Reshaping a nanobody against a Porphyromonas barrel protein

The target is a stress-response A/B barrel domain-containing protein from Porphyromonas, possibly just one domain of it. Its site is a largely helical surface with hydrophobic side chains in the middle and charged ones around them, adjoined by loops and a strand. Every structure and binding outcome here comes from computation, and none has been measured.

Target sequence: MIRHIVMFKLKEELSERDLTDIISRAKTELEALVPKIDVLRDLKVYTNVNPKEEYHFSLIADLDKFEDVEVYALHPDHMAIVTGLIKPNLAKRACVDIVV

Starting nanobody sequence: QVQLVETGGGLVQPGGSLRLSCTASGFDISLYIMTWYRQAPGKQRELVAVISRSGSIKNYTDSVRGRFTISRDNTKNMVYLQMNSLKPEDTAVYYCNVLEEDSWGQGTQVTVSS

Numbering runs sequentially along each chain. At the start, the binder's CDR2 meets the target's Glu70, Val71, Leu74 and Met79, its CDR3 reaches Met79, Lys87, Arg93 and Lys11, and its framework rests against Met79, Thr83 and Lys87. Each candidate is made from the best design so far, the parent, and compared with it.

Does Ile51→Tyr, in CDR2, outperform the parent? No, it is predicted to bind less well. Ile51 only grazes the target's Leu74, yet with tyrosine the complex cannot be placed with confidence. This position usually faces into a nanobody's core, so a bulky ring may disturb the loop from within.

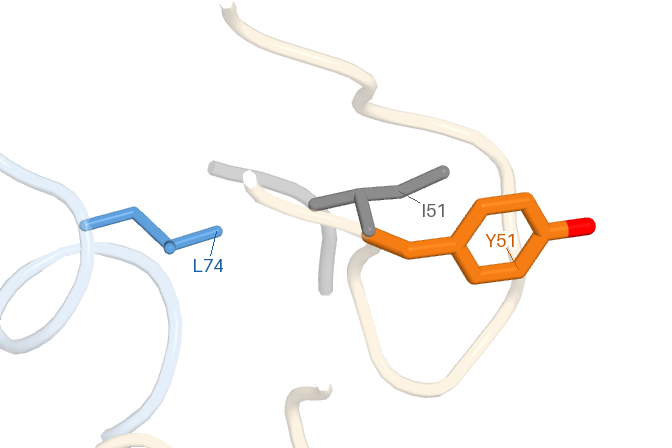
Ile51→Tyr beside the target's Leu74, with the old side chain gray, the new one orange and target residues blue. Only one of the repeated predictions is pictured each time, with dashes for its possible hydrogen bonds; the text counts only contacts that most of the models share.

Is the effect of Ile51→Phe + Glu101→Ile positive, negative or null? Strongly negative, by prediction. Glu101, in CDR3, makes a backbone hydrogen bond to the target's Lys87 in the parent, but the candidate has no reliable pose. Another ring at 51 is suspect, though the two mutations cannot be separated.

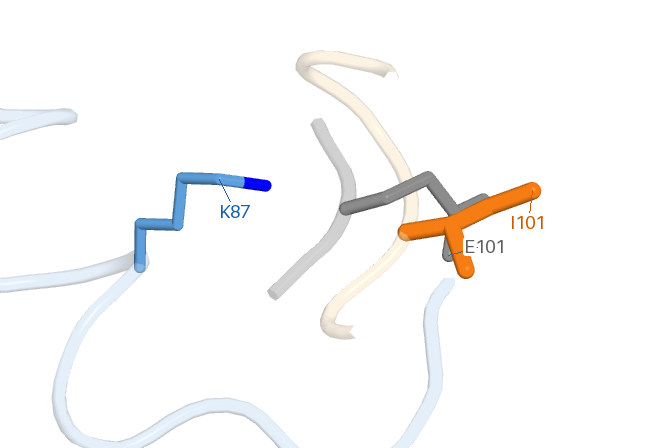
Glu101→Ile with the target's Lys87.

How would you characterise Glu100→Tyr + Glu101→Asp, both in CDR3? Favourable: predicted binding improves greatly, and this becomes the parent. Glu100 lies against the target's Arg93, whereas Tyr100 also covers Val82 and Leu90. A broad ring plausibly suits these hydrophobic side chains and the flat end of an arginine. Asp101 keeps the backbone bond to Lys87. Elsewhere, the binder's Tyr37 gains a hydrogen bond to Thr83 and its Ile57 reaches Glu70. The credit belongs to the pair for now.

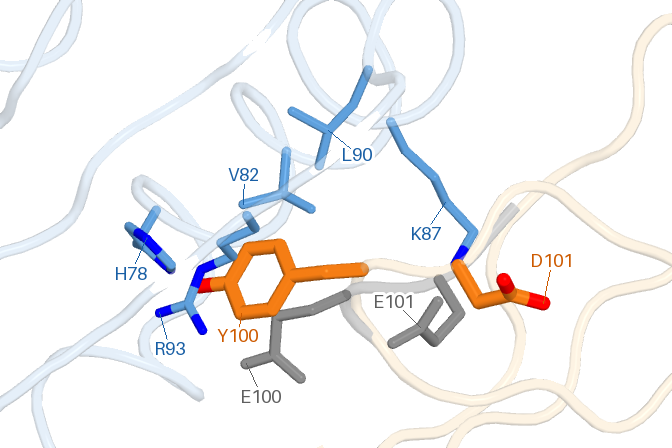
Glu100→Tyr + Glu101→Asp among the target's His78, Val82, Lys87, Leu90 and Arg93.

Does Ser52→Ile, in CDR2, increase binding, decrease it or leave it unchanged? The prediction is a large decrease. Ser52 sits against the target's Glu70, and isoleucine leaves the arrangement of the complex uncertain. A branched hydrocarbon may be too large here, and it is a poor neighbour for a carboxylate.

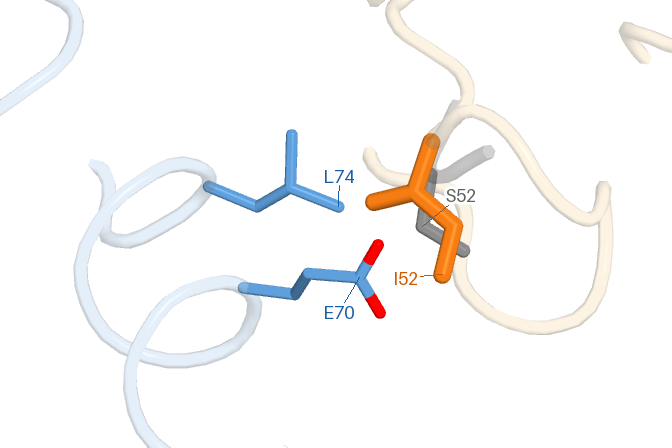
Ser52→Ile near the target's Glu70 and Leu74.

Is Arg53→Tyr + Tyr100→Phe an advance on the parent? No, it is expected to bind more weakly. In CDR2, Tyr53 keeps the backbone hydrogen bond and packing with the target's Glu70 but cannot form arginine's salt bridge. Phe100 touches Val82, Leu90 and Arg93 just as tyrosine does. The lost charge pair is the visible explanation, although the missing hydroxyl at 100 could also matter.

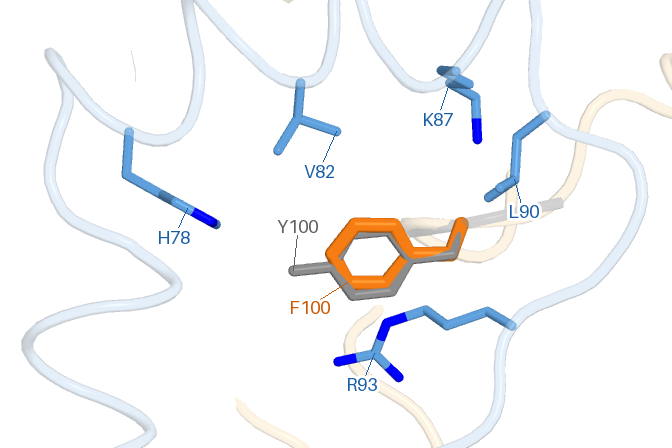
Tyr100→Phe with the target's His78, Val82, Lys87, Leu90 and Arg93.

Is Tyr100→His positive, negative or null for affinity? It is computed to be sharply negative. Tyrosine's contacts with the target's Val82, Leu90 and Arg93 give way to an unresolved pose. Histidine is aromatic, but its ring is smaller and more polar, so aromaticity alone seems insufficient.

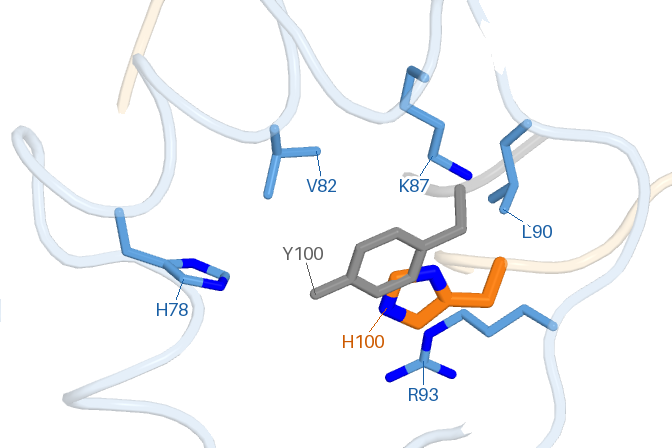
Tyr100→His near the target's His78, Val82, Lys87, Leu90 and Arg93.

What do you make of Ile57→Val, in CDR2? Unfavourable: modelled binding suffers. Isoleucine spans the target's Glu70, Val71 and Leu74, while valine, one carbon smaller, retains only Leu74. The position appears to need reach as well as hydrophobicity.

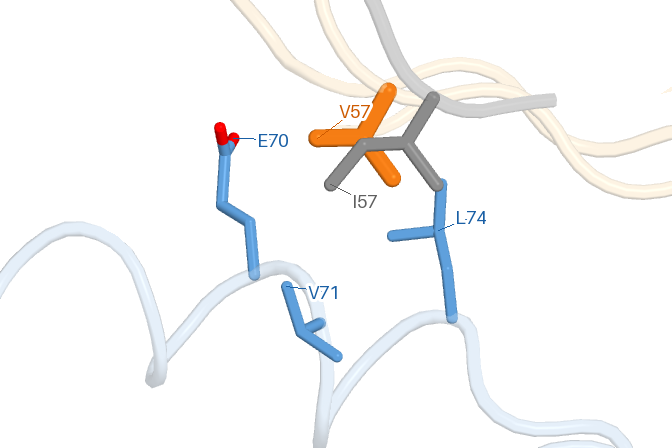
Ile57→Val facing the target's Glu70, Val71 and Leu74.

With Tyr100→Asp, does binding rise, fall or hold? It is predicted to fall steeply. An acid might seem a natural partner for the target's Arg93, but no dependable pose emerges. Aspartate is probably too short and too polar to replace a ring lying over Val82 and Leu90.

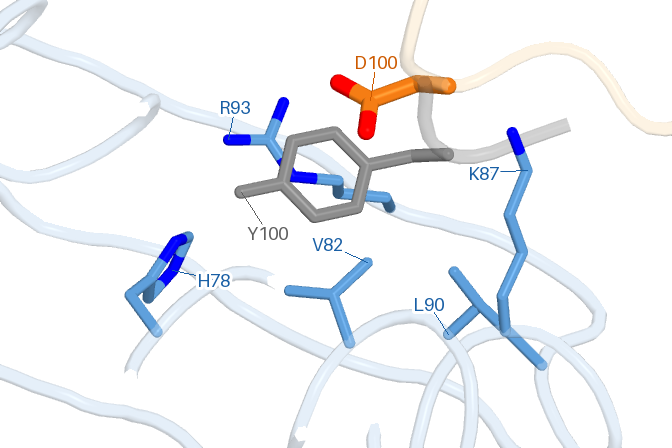
Tyr100→Asp with the target's His78, Val82, Lys87, Leu90 and Arg93.

Can we say that Ile51→Ala + Ser52→Thr beats the parent? No, its predicted binding is far poorer. The parent's light touch on the target's Leu74 and its contact with Glu70 are replaced by an uncertain fit. Alanine could leave a hollow beneath CDR2, and threonine branches as isoleucine does, so either might be responsible.

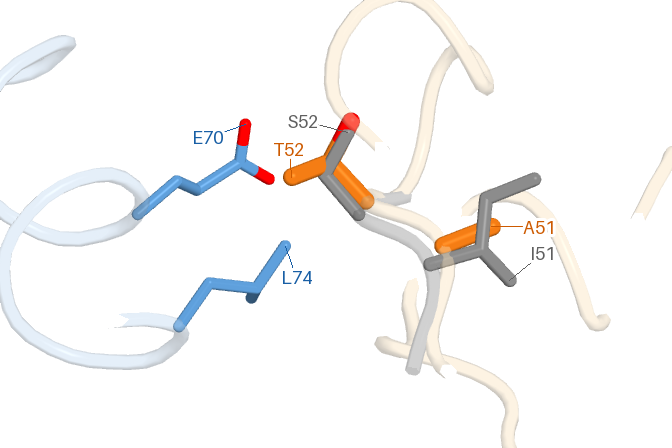
Ile51→Ala + Ser52→Thr beside the target's Glu70 and Leu74.

Is the effect of Leu99→Tyr + Asp101→Trp, in CDR3, positive, negative or null? Essentially null in the model, so the parent stays. Leu99 rests on the target's Met79. Tyr99 extends that packing to Ala73, His78 and Val82 and hydrogen bonds to His78 and the backbone of Ala73. Both mutated positions keep their backbone bonds to Lys87. The binder's Tyr100 trades Leu90 for His78, and its Asp102 settles against Lys87. A fuller interface need not score a gain, perhaps because the mutations offset each other.

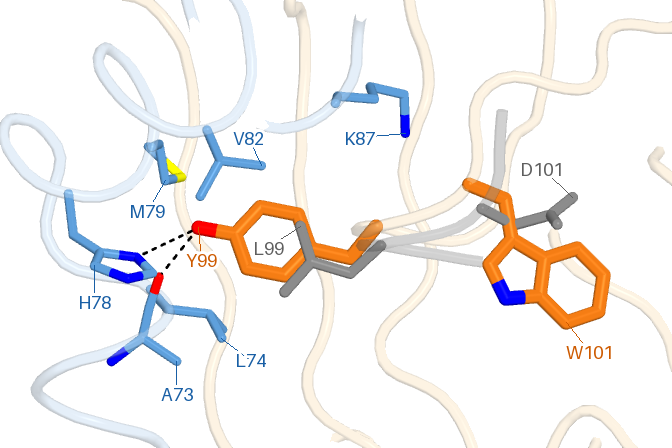
Leu99→Tyr + Asp101→Trp among the target's Ala73, Leu74, His78, Met79, Val82 and Lys87.

How should we describe Val50→Ile, in CDR2? Unfavourable, with weaker binding expected. Both side chains meet the target's Leu74 and Met79. The difference lies in the framework, where the binder's Leu47 now touches Thr83 and its Tyr37 loses the hydrogen bond to that residue. The extra carbon may shift how the nanobody sits on the helices.

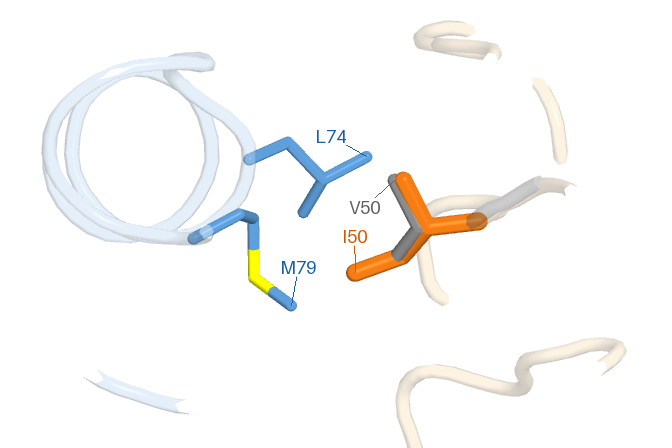
Val50→Ile against the target's Leu74 and Met79.

Is binding increased, decreased or unchanged by Tyr100→Ile? Greatly decreased, according to the prediction. No trustworthy pose remains to compare with tyrosine's hold on the target's Val82, Leu90 and Arg93. Hydrophobicity alone does not seem enough either, which suggests that the ring's flat shape matters.

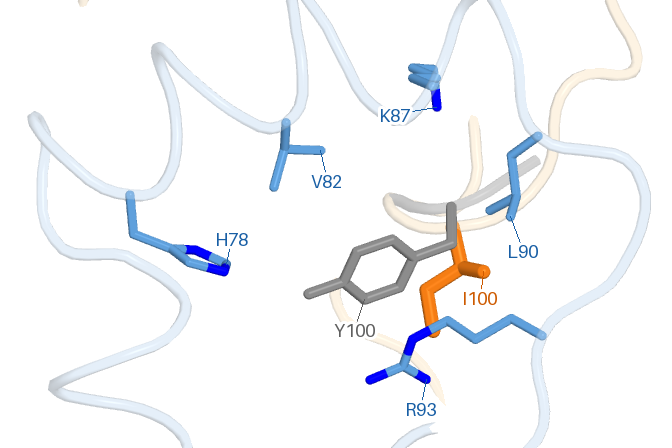
Tyr100→Ile, laid onto the earlier design's pose, with the target's His78, Val82, Lys87, Leu90 and Arg93.

Does Tyr100→Gln do better than the parent? No, it is modelled as binding much worse. Glutamine still meets the target's Arg93 but leaves Val82 and Leu90, much like the original glutamate. The binder's Tyr37 again loses its bond to Thr83 as Leu47 moves against it. Since Asp101 is still present, this supports tyrosine as a major source of the earlier gain.

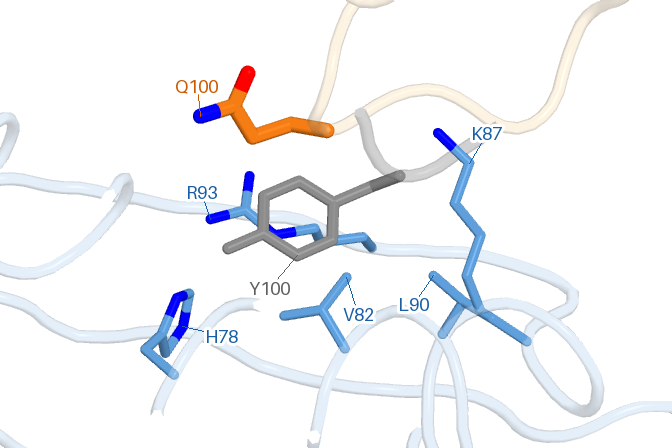
Tyr100→Gln among the target's His78, Val82, Lys87, Leu90 and Arg93.

Positive, negative or null: which fits Ser52→Phe + Arg53→Lys? Heavily negative, the model says. Both parent residues engage the target's Glu70, and the candidate finds no convincing position. Lysine preserves the charge, so crowding by phenylalanine is the likelier cause, though neither mutation is tested alone.

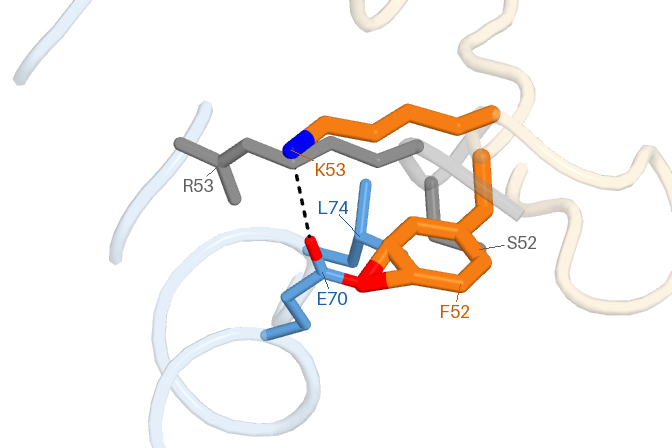
Ser52→Phe + Arg53→Lys near the target's Glu70 and Leu74.

How would you judge Ile57→Ala + Leu99→Phe? Very unfavourable for predicted binding. Ala57 gives up the target's Glu70 and Val71 and scarcely reaches Leu74. Phe99 keeps Met79 and the backbone bond to Lys87 and adds Val82. Meanwhile the binder's Asn59 gains Met79 and its Tyr100 loses Leu90. Shortening 57 fits the valine result, but phenylalanine may share the blame.

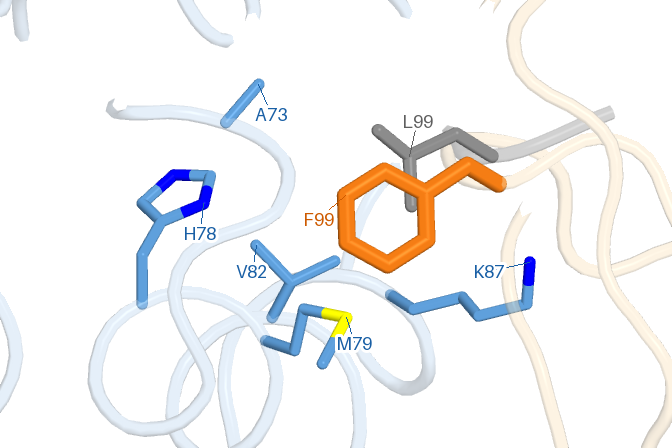
Leu99→Phe with the target's Ala73, His78, Met79, Val82 and Lys87.

Does Tyr100→Asn raise binding, lower it or leave it alone? Computed binding drops a long way, and the pose becomes doubtful. A short amide presumably cannot span the target's Val82, Leu90 and Arg93, so removing aspartate's charge brings no rescue.

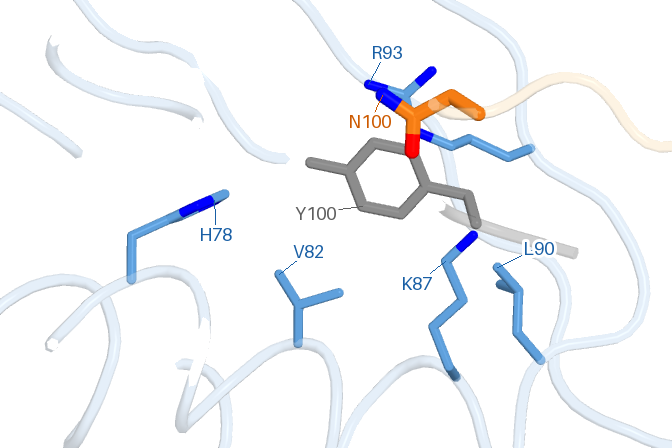
Tyr100→Asn beside the target's His78, Val82, Lys87, Leu90 and Arg93.

Is it fair to say that Ile57→Leu outperforms the parent? Yes, it is predicted to bind better and is carried forward. Leucine keeps the target's Glu70 and Val71 while letting go of Leu74. It has isoleucine's size but branches farther from the backbone, which may fit this end of the helix more comfortably. The contacts alone do not explain the gain.

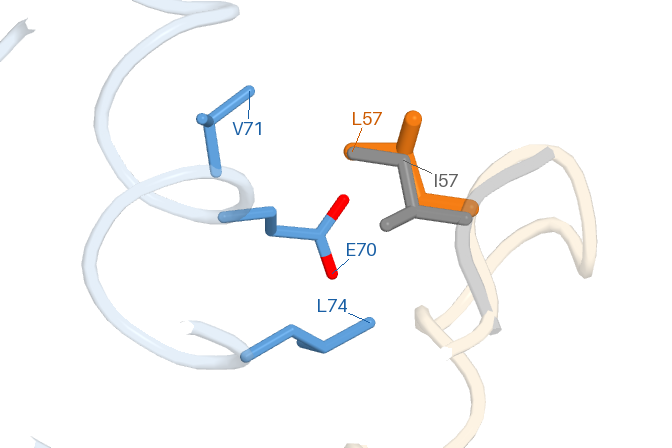
Ile57→Leu facing the target's Glu70, Val71 and Leu74.

Is the effect of Leu99→Ile positive, negative or null? Positive by prediction, making this the new parent. In the current parent, Leu99 touches the target's Met79 and Val82. Isoleucine keeps only Met79, along with the backbone bond to Lys87. The benefit is not evident from the contacts, but branching near the backbone might steady CDR3 in an extended shape.

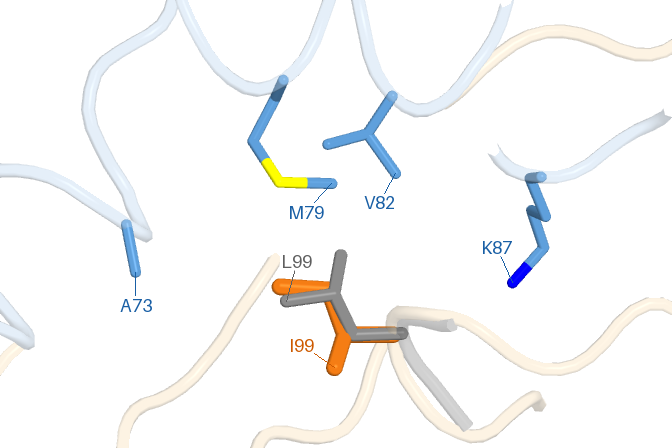
Leu99→Ile with the target's Ala73, Met79, Val82 and Lys87.

How would you characterise Asn97→Val + Val98→Gln, in CDR3? Neutral: predicted binding is about the same, and the parent is retained. Asn97 hydrogen bonds to the target's Lys87, which valine merely brushes, while Gln98 keeps its backbone bond to that lysine. Either the asparagine's bond contributes little or glutamine compensates for its loss.

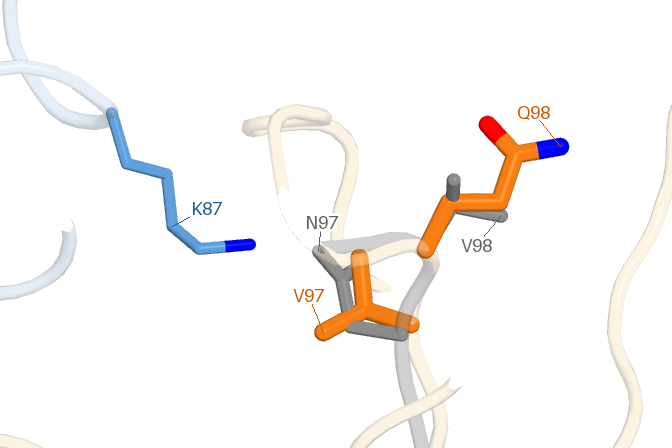
Asn97→Val + Val98→Gln around the target's Lys87.

The best design overall carries Ile57→Leu + Leu99→Ile + Glu100→Tyr + Glu101→Asp. It is predicted to bind far better than the starting nanobody, and its interface is modelled with confidence.

Final nanobody sequence: QVQLVETGGGLVQPGGSLRLSCTASGFDISLYIMTWYRQAPGKQRELVAVISRSGSLKNYTDSVRGRFTISRDNTKNMVYLQMNSLKPEDTAVYYCNVIYDDSWGQGTQVTVSS

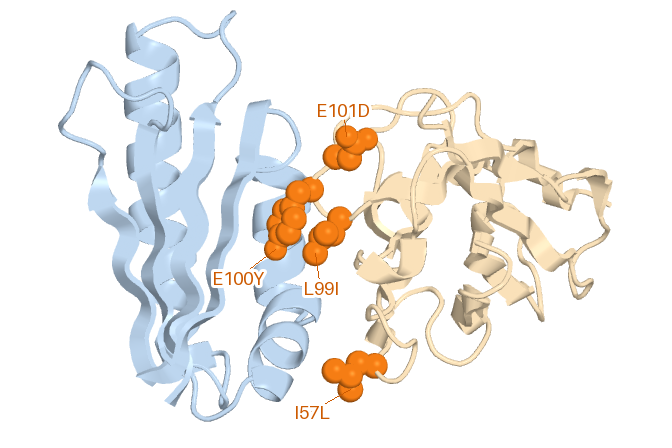
The whole final complex, with the target pale blue, the binder pale orange and the side chains that differ from the start as orange spheres.

What, then, does this target want from a binder? Above all, the predictions favour tyrosine at 100, which in the final design lies against the target's His78, Val82 and Arg93. Smaller, polar or aliphatic replacements fare badly, and phenylalanine keeps the contacts but is untested alone. Along the helices they favour closely fitted aliphatic side chains: valine at 50 over Leu74 and Met79, leucine at 57 against Glu70 and Val71, and isoleucine at 99 on Met79.

Around these, the favoured design pairs the binder's Arg53 with the target's Glu70, its Asp102 with Lys11, and its Tyr37 with Thr83. The target's Lys87 is held by backbone bonds from binder positions 98, 99 and 101, with Tyr37 and Trp104 packed alongside. The predictions argue against replacing the binder's Ile51, enlarging Ser52 or Val50, or shortening position 57, and against assuming that more contacts mean a better design.